A lone arginine stood among acidic and aromatic residues at the binding site of the target, a bacterial UBP-type domain-containing protein.

Target sequence: MEPICEHIRQAEDPPPRSRGCEECLAMGASWVHLRRCLSCGHVGCCDSSPNRHATKHFQQSAHPVVQSFEPGEEWAWCYEDELFTEHRPAPSHDARL

The starting design was a minibinder of 89 residues: SAERVRRFYRVFGQVLRQLRIPFRMELDERNAVLTFTAMGRTFVVSRRITEQIPDPTDQVSLLLQLLRAVRRGEDITMDEAMERFLHPQ

Folding the sequences together gives this model.
């Protein structure tokens, strides 16, 4: 059943708005790993980072889905449903279009 | 600490199931240790690891980095994967 992660299924693919954590770059702070918001392209630092800007962006915007912004990673995470997917989703698992 | 190790159990189980990787996991809540076997290897998520990486998205990334290294034939431990995760190249 697909509806348990409708947010990931409906997520967009905006280009990243910055080459690193947007807020960290502006304030001269560091990060550990990066996430890209699949609603608006915001790039924020992960919660192992001092400032946790990706989580703050979710809290402020309600944009529910991030994708890893690390080389070689394509997984996505839905903050609302606390669900992972290996790849940015196709519209349906059912190949019988 | 038991809460943190249970989160690893849930997150790792979710990832391994979606990747269709056969696995077994044993949760020791008393000692806050998670042991899992996958791809012919056994890995230990110690209390140190569960305390340093409490965020589920980082737990996902950590596991994926470990699995990629194992698929490349590296004899990597969970501690080594964590150090690599916290200090990216």
């Amino acid at each position: 059943m697909e509806p348990i992660c409708e947010h990931i299924r409906q997520a967009e693919d905006p280009p990243p708005r910055s080459r690193g954590c947007e807020e960290c770059l502006a304030m001269g702070a560091s990060w550990v790993h990066l996430r890209r918001c699949l609603s608006c392209g915001h790039v924020g630092c992960c919660d192992s980072s001092p400032n946790r800007h990706a989580t703050k962006h979710f809290q402020q915007s309600a944009h529910p889905v991030v994708q890893s912004f690390e080389p070689g990673e394509e997984w996505a995470w839905c903050y609302e449903d606390e669900l992972f997917t290996e790849h940015r989703p196709a519209p349906s698992h059912d190949a019988r279009l | 600490s038991a809460e943190r190790v249970r989160r690893f159990y849930r997150v790792f189980g979710q990832v391994l199931r979606q990747l269709r990787i056969p696995f077994r996991m044993e949760l020791d809540e008393r000692n806050a240790v998670l042991t899992f076997t996958a791809m012919g290897r056994t890995f230990v998520v110690s209390r140190r690891i569960t305390e340093q990486i409490p965020d589920p998205t980082d737990q996902v990334s950590l596991l994926l980095q470990l699995l990629r290294a194992v698929r490349r034939g590296e004899d990597i431990t969970m501690d080594e994967a964590m150090e690599r995760f916290l200090h990216p190249q």

All complexes described here were modeled, and the binding outcomes were predicted from them rather than measured.

In the starting complex, that arginine, target R35, formed a salt bridge with D58 in helix 3 of the binder. The same helix lay against target W75, W77 and F84. Binder helix 1 ran along the target from E82 to E86, while helix 4 and the tail after it met target H33. Each variant was built on, and compared with, the best design so far, called the template.

## Variant 1: S61Y

The bottom line on S61Y was that predicted binding stayed about the same. In helix 3, the serine had hydrogen-bonded to target E73. The tyrosine bonded to target H33 instead and rested against H33, E70, E73 and W75. The wider contact brought no clear advantage, and the starting design remained the template.

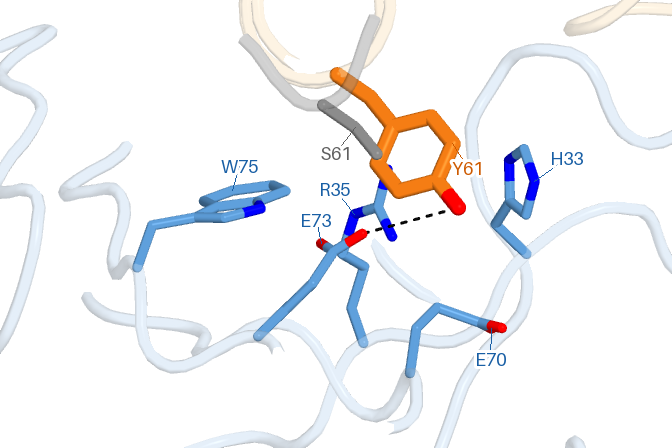
S61Y is shown near target H33, R35, E70, E73 and W75, with the old side chain in gray, the new one in orange and target residues in blue. Only one of the repeated predictions is pictured each time, with dashes for its possible hydrogen bonds; some don't hold up in repeat predictions, and the text doesn't count them.

## Variant 2: F85I

For the binder carrying F85I, predicted association with the target was on par with the template. Isoleucine preserved this helix 4 position's packing against target H33, although the backbone hydrogen bond to that residue disappeared. The phenyl ring itself therefore seemed dispensable. The mutation was not kept.

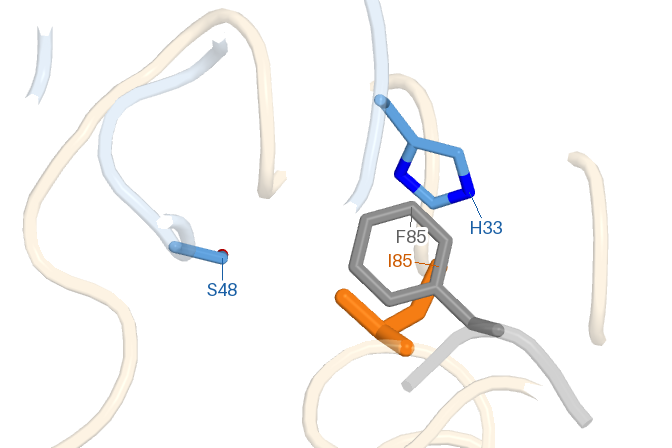
F85I is shown beside target H33 and S48.

## Variant 3: D55G

As far as binding the target went, D55G was predicted to be highly beneficial. The aspartate, in the loop before helix 3, had pressed against target D47, putting like charges together. Glycine hardly reached that residue. Nearby, binder D58 gained a hydrogen bond to the target D47 backbone, and binder T57 gained contact with target Y79. Relief of charge repulsion was the likeliest explanation, perhaps helped by glycine's flexibility. This variant became the template.

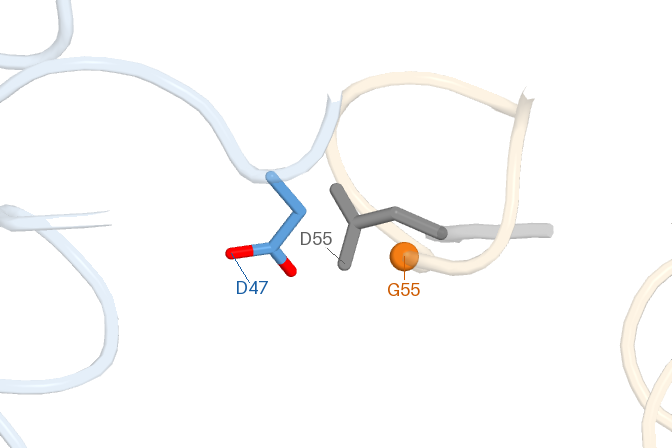
D55G is shown beside target D47.

## Variant 4: D58K/V60W

Our calculations indicated that D58K/V60W strongly disfavored complex formation. In helix 3, D58 had paired with target R35 and hydrogen-bonded to D47 and S48, while V60 had nestled against target W75, W77 and F84. The variant could not be placed reliably on the target, so its contacts were unknown. Lysine may have repelled R35, and tryptophan may have crowded the aromatic patch, but their effects could not be separated. Neither was retained.

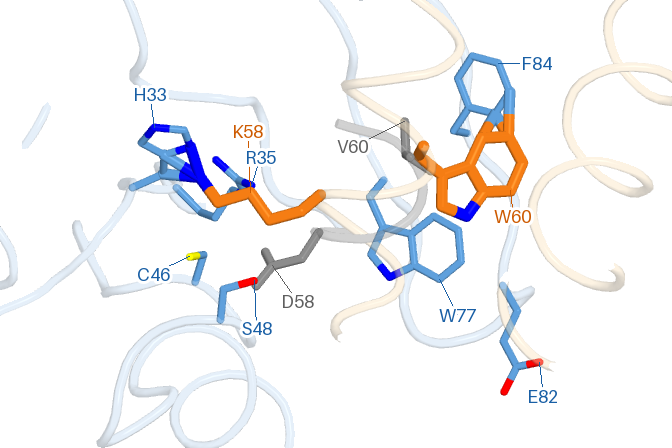
D58K/V60W is shown with target residues including R35, C46, S48, W77 and F84.

## Variant 5: Q18R/F85H

The net result of Q18R/F85H was improved predicted binding. In helix 1, arginine kept the glutamine's contacts with target E2 and F84 and added a hydrogen bond to the backbone of target P3. In helix 4, histidine preserved the phenylalanine's contacts and added hydrogen bonds to target H33 and S48. Both the arginine's longer reach and the histidine's polar ring plausibly suited these surroundings, though neither mutation was tested alone. The pair entered the template together.

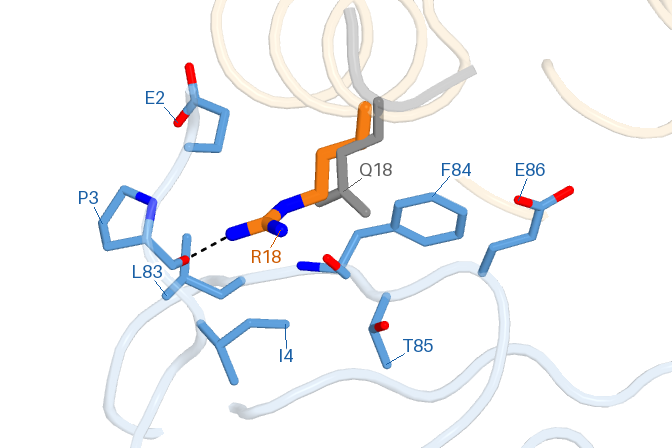
Q18R is shown with target residues including E2, P3 and F84.

## Variant 6: T57D

With T57D, modeled association was disfavored relative to the template. Near the start of helix 3, threonine had hydrogen-bonded to target R35 and fitted against W75, W77 and Y79. Aspartate made a salt bridge with R35, but lost the Y79 contact and approached the negative charge of target D47. Repulsion and the cost of burying a carboxylate among aromatic rings probably outweighed the new ion pair. T57 stayed.

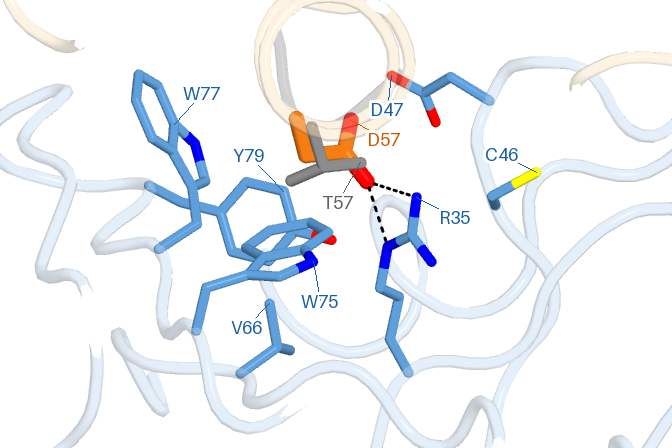
T57D is shown with target residues including R35, D47, W75, W77 and Y79.

## Variant 7: R17V

In terms of predicted binding, R17V was neutral. The helix 1 arginine had formed a salt bridge with target E2, which valine only grazed. That pairing, close to the target's N-terminus, apparently contributed little, as is common for ion pairs exposed to water. The template was unchanged.

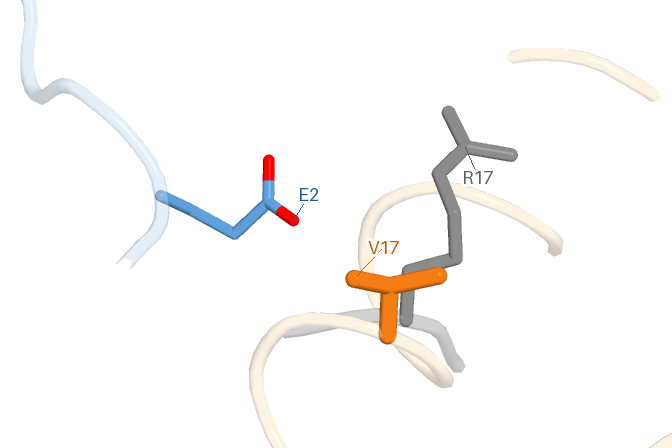
R17V is shown beside target E2.

## Variant 8: S61Q

Our calculations indicated that S61Q favored complex formation. In the template, this helix 3 serine had only brushed target R35 and W75. Glutamine reached far enough to hydrogen-bond with target H33 and R35 while lying against H33 and W75. Tyrosine had also added contact here, on an earlier template and without benefit, so the gain probably reflected the placement of a flexible polar group more than size alone. S61Q was carried forward.

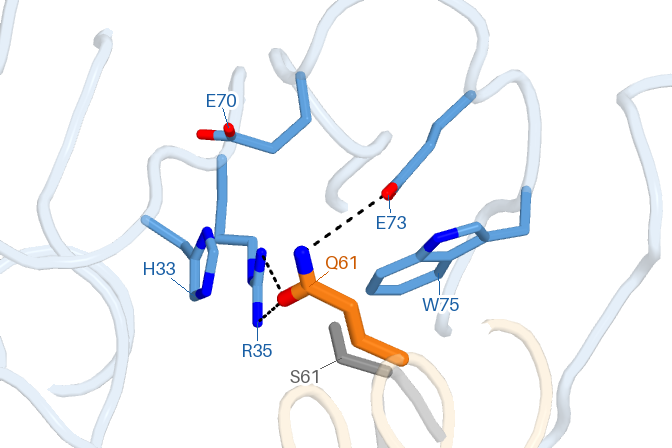
S61Q is shown with target H33, R35, E70, E73 and W75.

## Variant 9: Q61E

On balance, Q61E left predicted binding unaffected. Glutamate, similar in shape to glutamine, still rested on target H33 and W75. It exchanged the hydrogen bonds to H33 and R35 for a salt bridge with R35, but also sat near the like charge of target E73. These gains and costs may have canceled out. The template kept Q61.

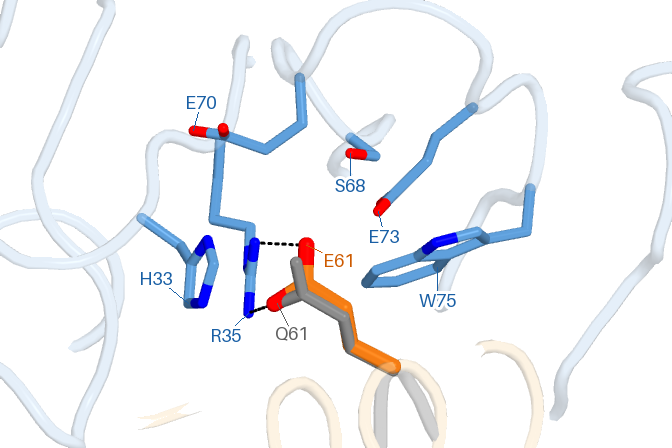
Q61E is shown with target residues including H33, R35, E73 and W75.

## Variant 10: D58R

For the binder carrying D58R, computed association was strongly disfavored relative to the template. The mutation removed the carboxylate that had paired with target R35 and accepted hydrogen bonds from S48 and the backbone of D47 and S48. No dependable bound arrangement emerged for the arginine. Together with D58K/V60W, this suggested that a long, positive side chain was badly suited to the position. D58 was retained.

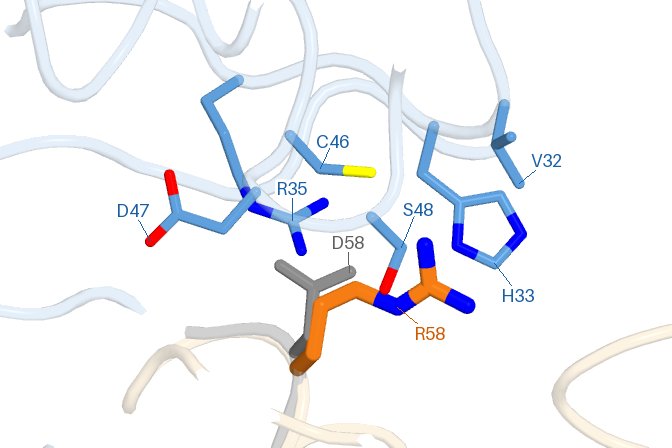
D58R is shown with target V32, H33, R35, C46, D47 and S48.

## Variant 11: T57W

As far as target binding went, T57W was predicted to be severely detrimental. Tryptophan still touched target W75, W77 and Y79 and also leaned on R35 and D47. However, the threonine's hydrogen bond to R35 vanished, as did the one between binder Q61 and target H33. The bulky ring probably disturbed the seating of helix 3, and the mutation was dropped.

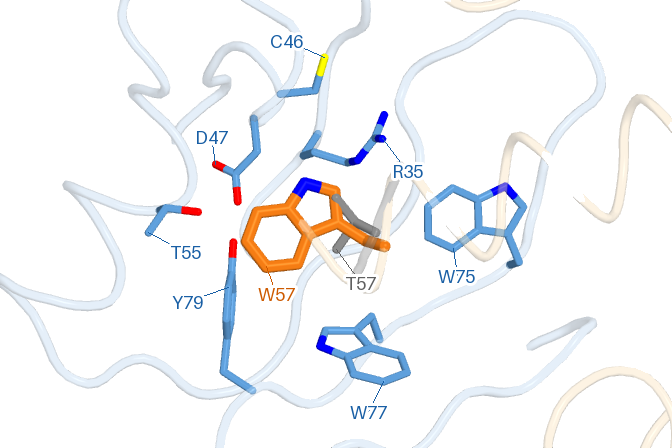
T57W is shown with target residues including R35, D47, W75, W77 and Y79.

## Variant 12: P54S

The calculations found P54S neutral toward complex formation. Proline, in the loop before helix 3, had made only glancing contact with target D47, and serine found no lasting partner. Neither that contact nor the proline's rigidity appeared important. The template stayed as it was.

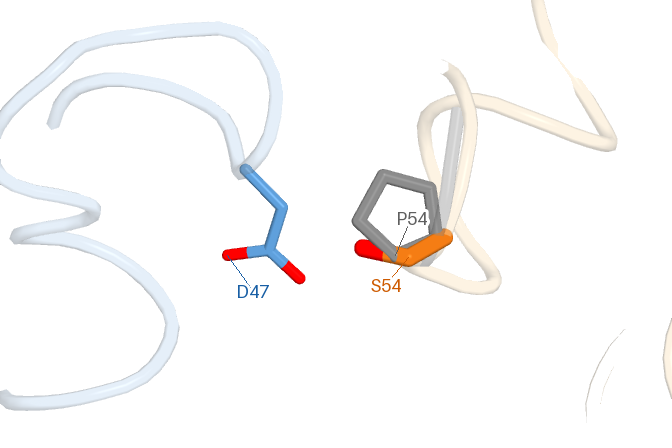
P54S is shown beside target D47.

## Variant 13: Q14K/Q61T

The bottom line on Q14K/Q61T was much poorer predicted binding. In helix 1, Q14 had hydrogen-bonded to the target backbone at E82 and F84, and lysine kept only the E82 bond. Neighboring binder R18 also lost its bonds to the target P3 and F84 backbone, bonding to target T85 instead. In helix 3, threonine held on to target R35 but gave up the glutamine's contacts with H33 and W75. Either mutation, or both, could have caused the decline, and neither was kept.

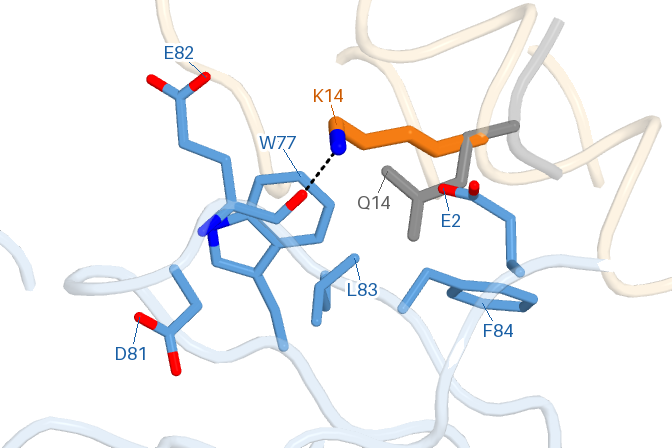
Q14K is shown with target residues including E82, L83 and F84.

## Variant 14: R20W

With R20W, predicted association was on par with the template. Neither side chain made a persistent contact with the target from this loop after helix 1, so the large aromatic ring presumably had nothing to add. R20 remained.

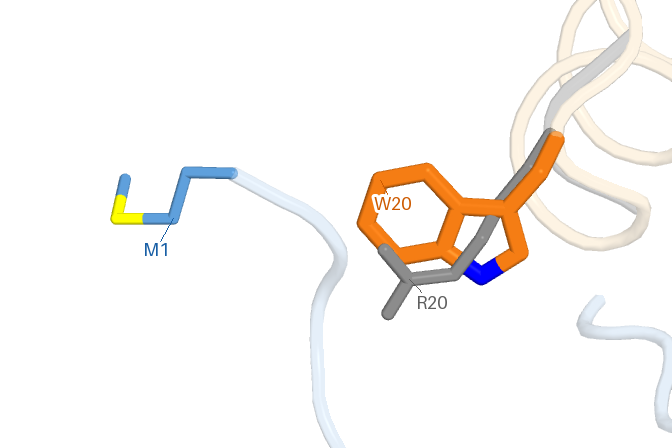
R20W is shown with target M1.

## Variant 15: R71E

For binding to the target, R71E was computed to be neutral. This position, far along helix 3, lay outside the interface before and after the mutation, which probably explained why reversing its charge was tolerated. The template was again unchanged.

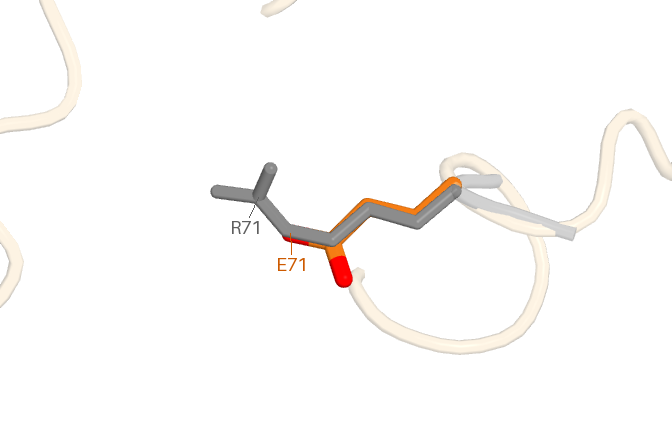
R71E is shown with no target residue near enough to be drawn.

## Variant 16: H85R

Our calculations indicated that H85R disfavored complex formation. Like histidine, arginine hydrogen-bonded from helix 4 to target H33 and S48, but it brought a positive charge close to target R35. The backbone hydrogen bond to H33 was lost, and binder P88 no longer rested on target V32. Repulsion and a poorer fit of the tail were plausible causes. H85 stayed.

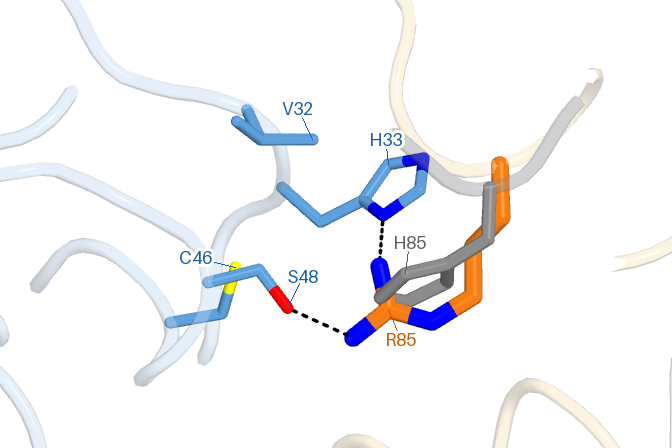
H85R is shown with target V32, H33, C46 and S48.

## Variant 17: R17Y/H85S

The net result of R17Y/H85S was poorer predicted binding. In helix 1, tyrosine traded the salt bridge with target E2 for contact with target M1, and binder R18 lost its hold on target E2 and P3. In helix 4, serine kept only the backbone hydrogen bond to target H33, and binder P88 also lost contact with H33. The neutral R17V result made H85S the likelier cause, but tyrosine could have had a cost that valine did not. Neither mutation was adopted.

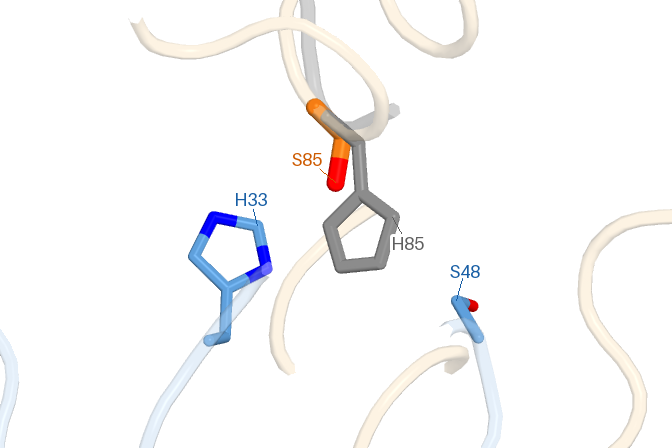
H85S is shown beside target H33 and S48.

## The best design and what the target favored

The best design was variant 8, which carried Q18R/D55G/S61Q/F85H. It was predicted to bind far better than the starting design, and its interface was modeled with confidence.

Final sequence: SAERVRRFYRVFGQVLRRLRIPFRMELDERNAVLTFTAMGRTFVVSRRITEQIPGPTDQVQLLLQLLRAVRRGEDITMDEAMERHLHPQ

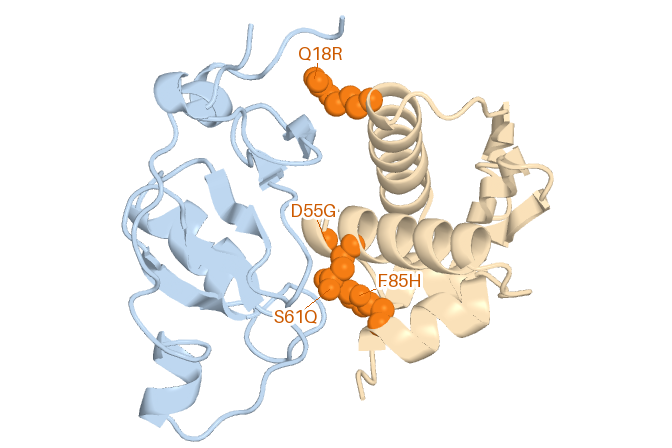
The whole final complex is shown with the target in pale blue, the binder in pale orange and the side chains that differ from the start as orange spheres.

The predictions favored a binder whose helix 3 surrounded target R35 with well-fitted polar groups. That meant aspartate at 58 for the salt bridge and the bonds to the adjoining target loop, and a small, uncharged threonine at 57. At 61, glutamine or glutamate spanned target H33, R35 and W75 about equally well. Binder P56, V60 and L64 supplied nonpolar cover for target W75, W77 and F84, although none was tested alone.

On the flanks, the favored design used Q14 and R18 to hydrogen-bond with the target backbone, V15 and L19 to cover target F84, and the polar ring of H85 to engage target H33 and S48. The evidence for binder positions 14 and 18 came only from paired mutations. Positions 17, 20, 54 and 71 each tolerated the single mutation tried there.

The predictions argued against a positive charge at binder position 58, arginine at 85, and a bulky or acidic side chain at 57. They also strongly favored glycine over aspartate at 55, beside target D47. Charge therefore appeared best matched position by position, since the same acidic side chain that suited 58 was a predicted liability at both 55 and 57.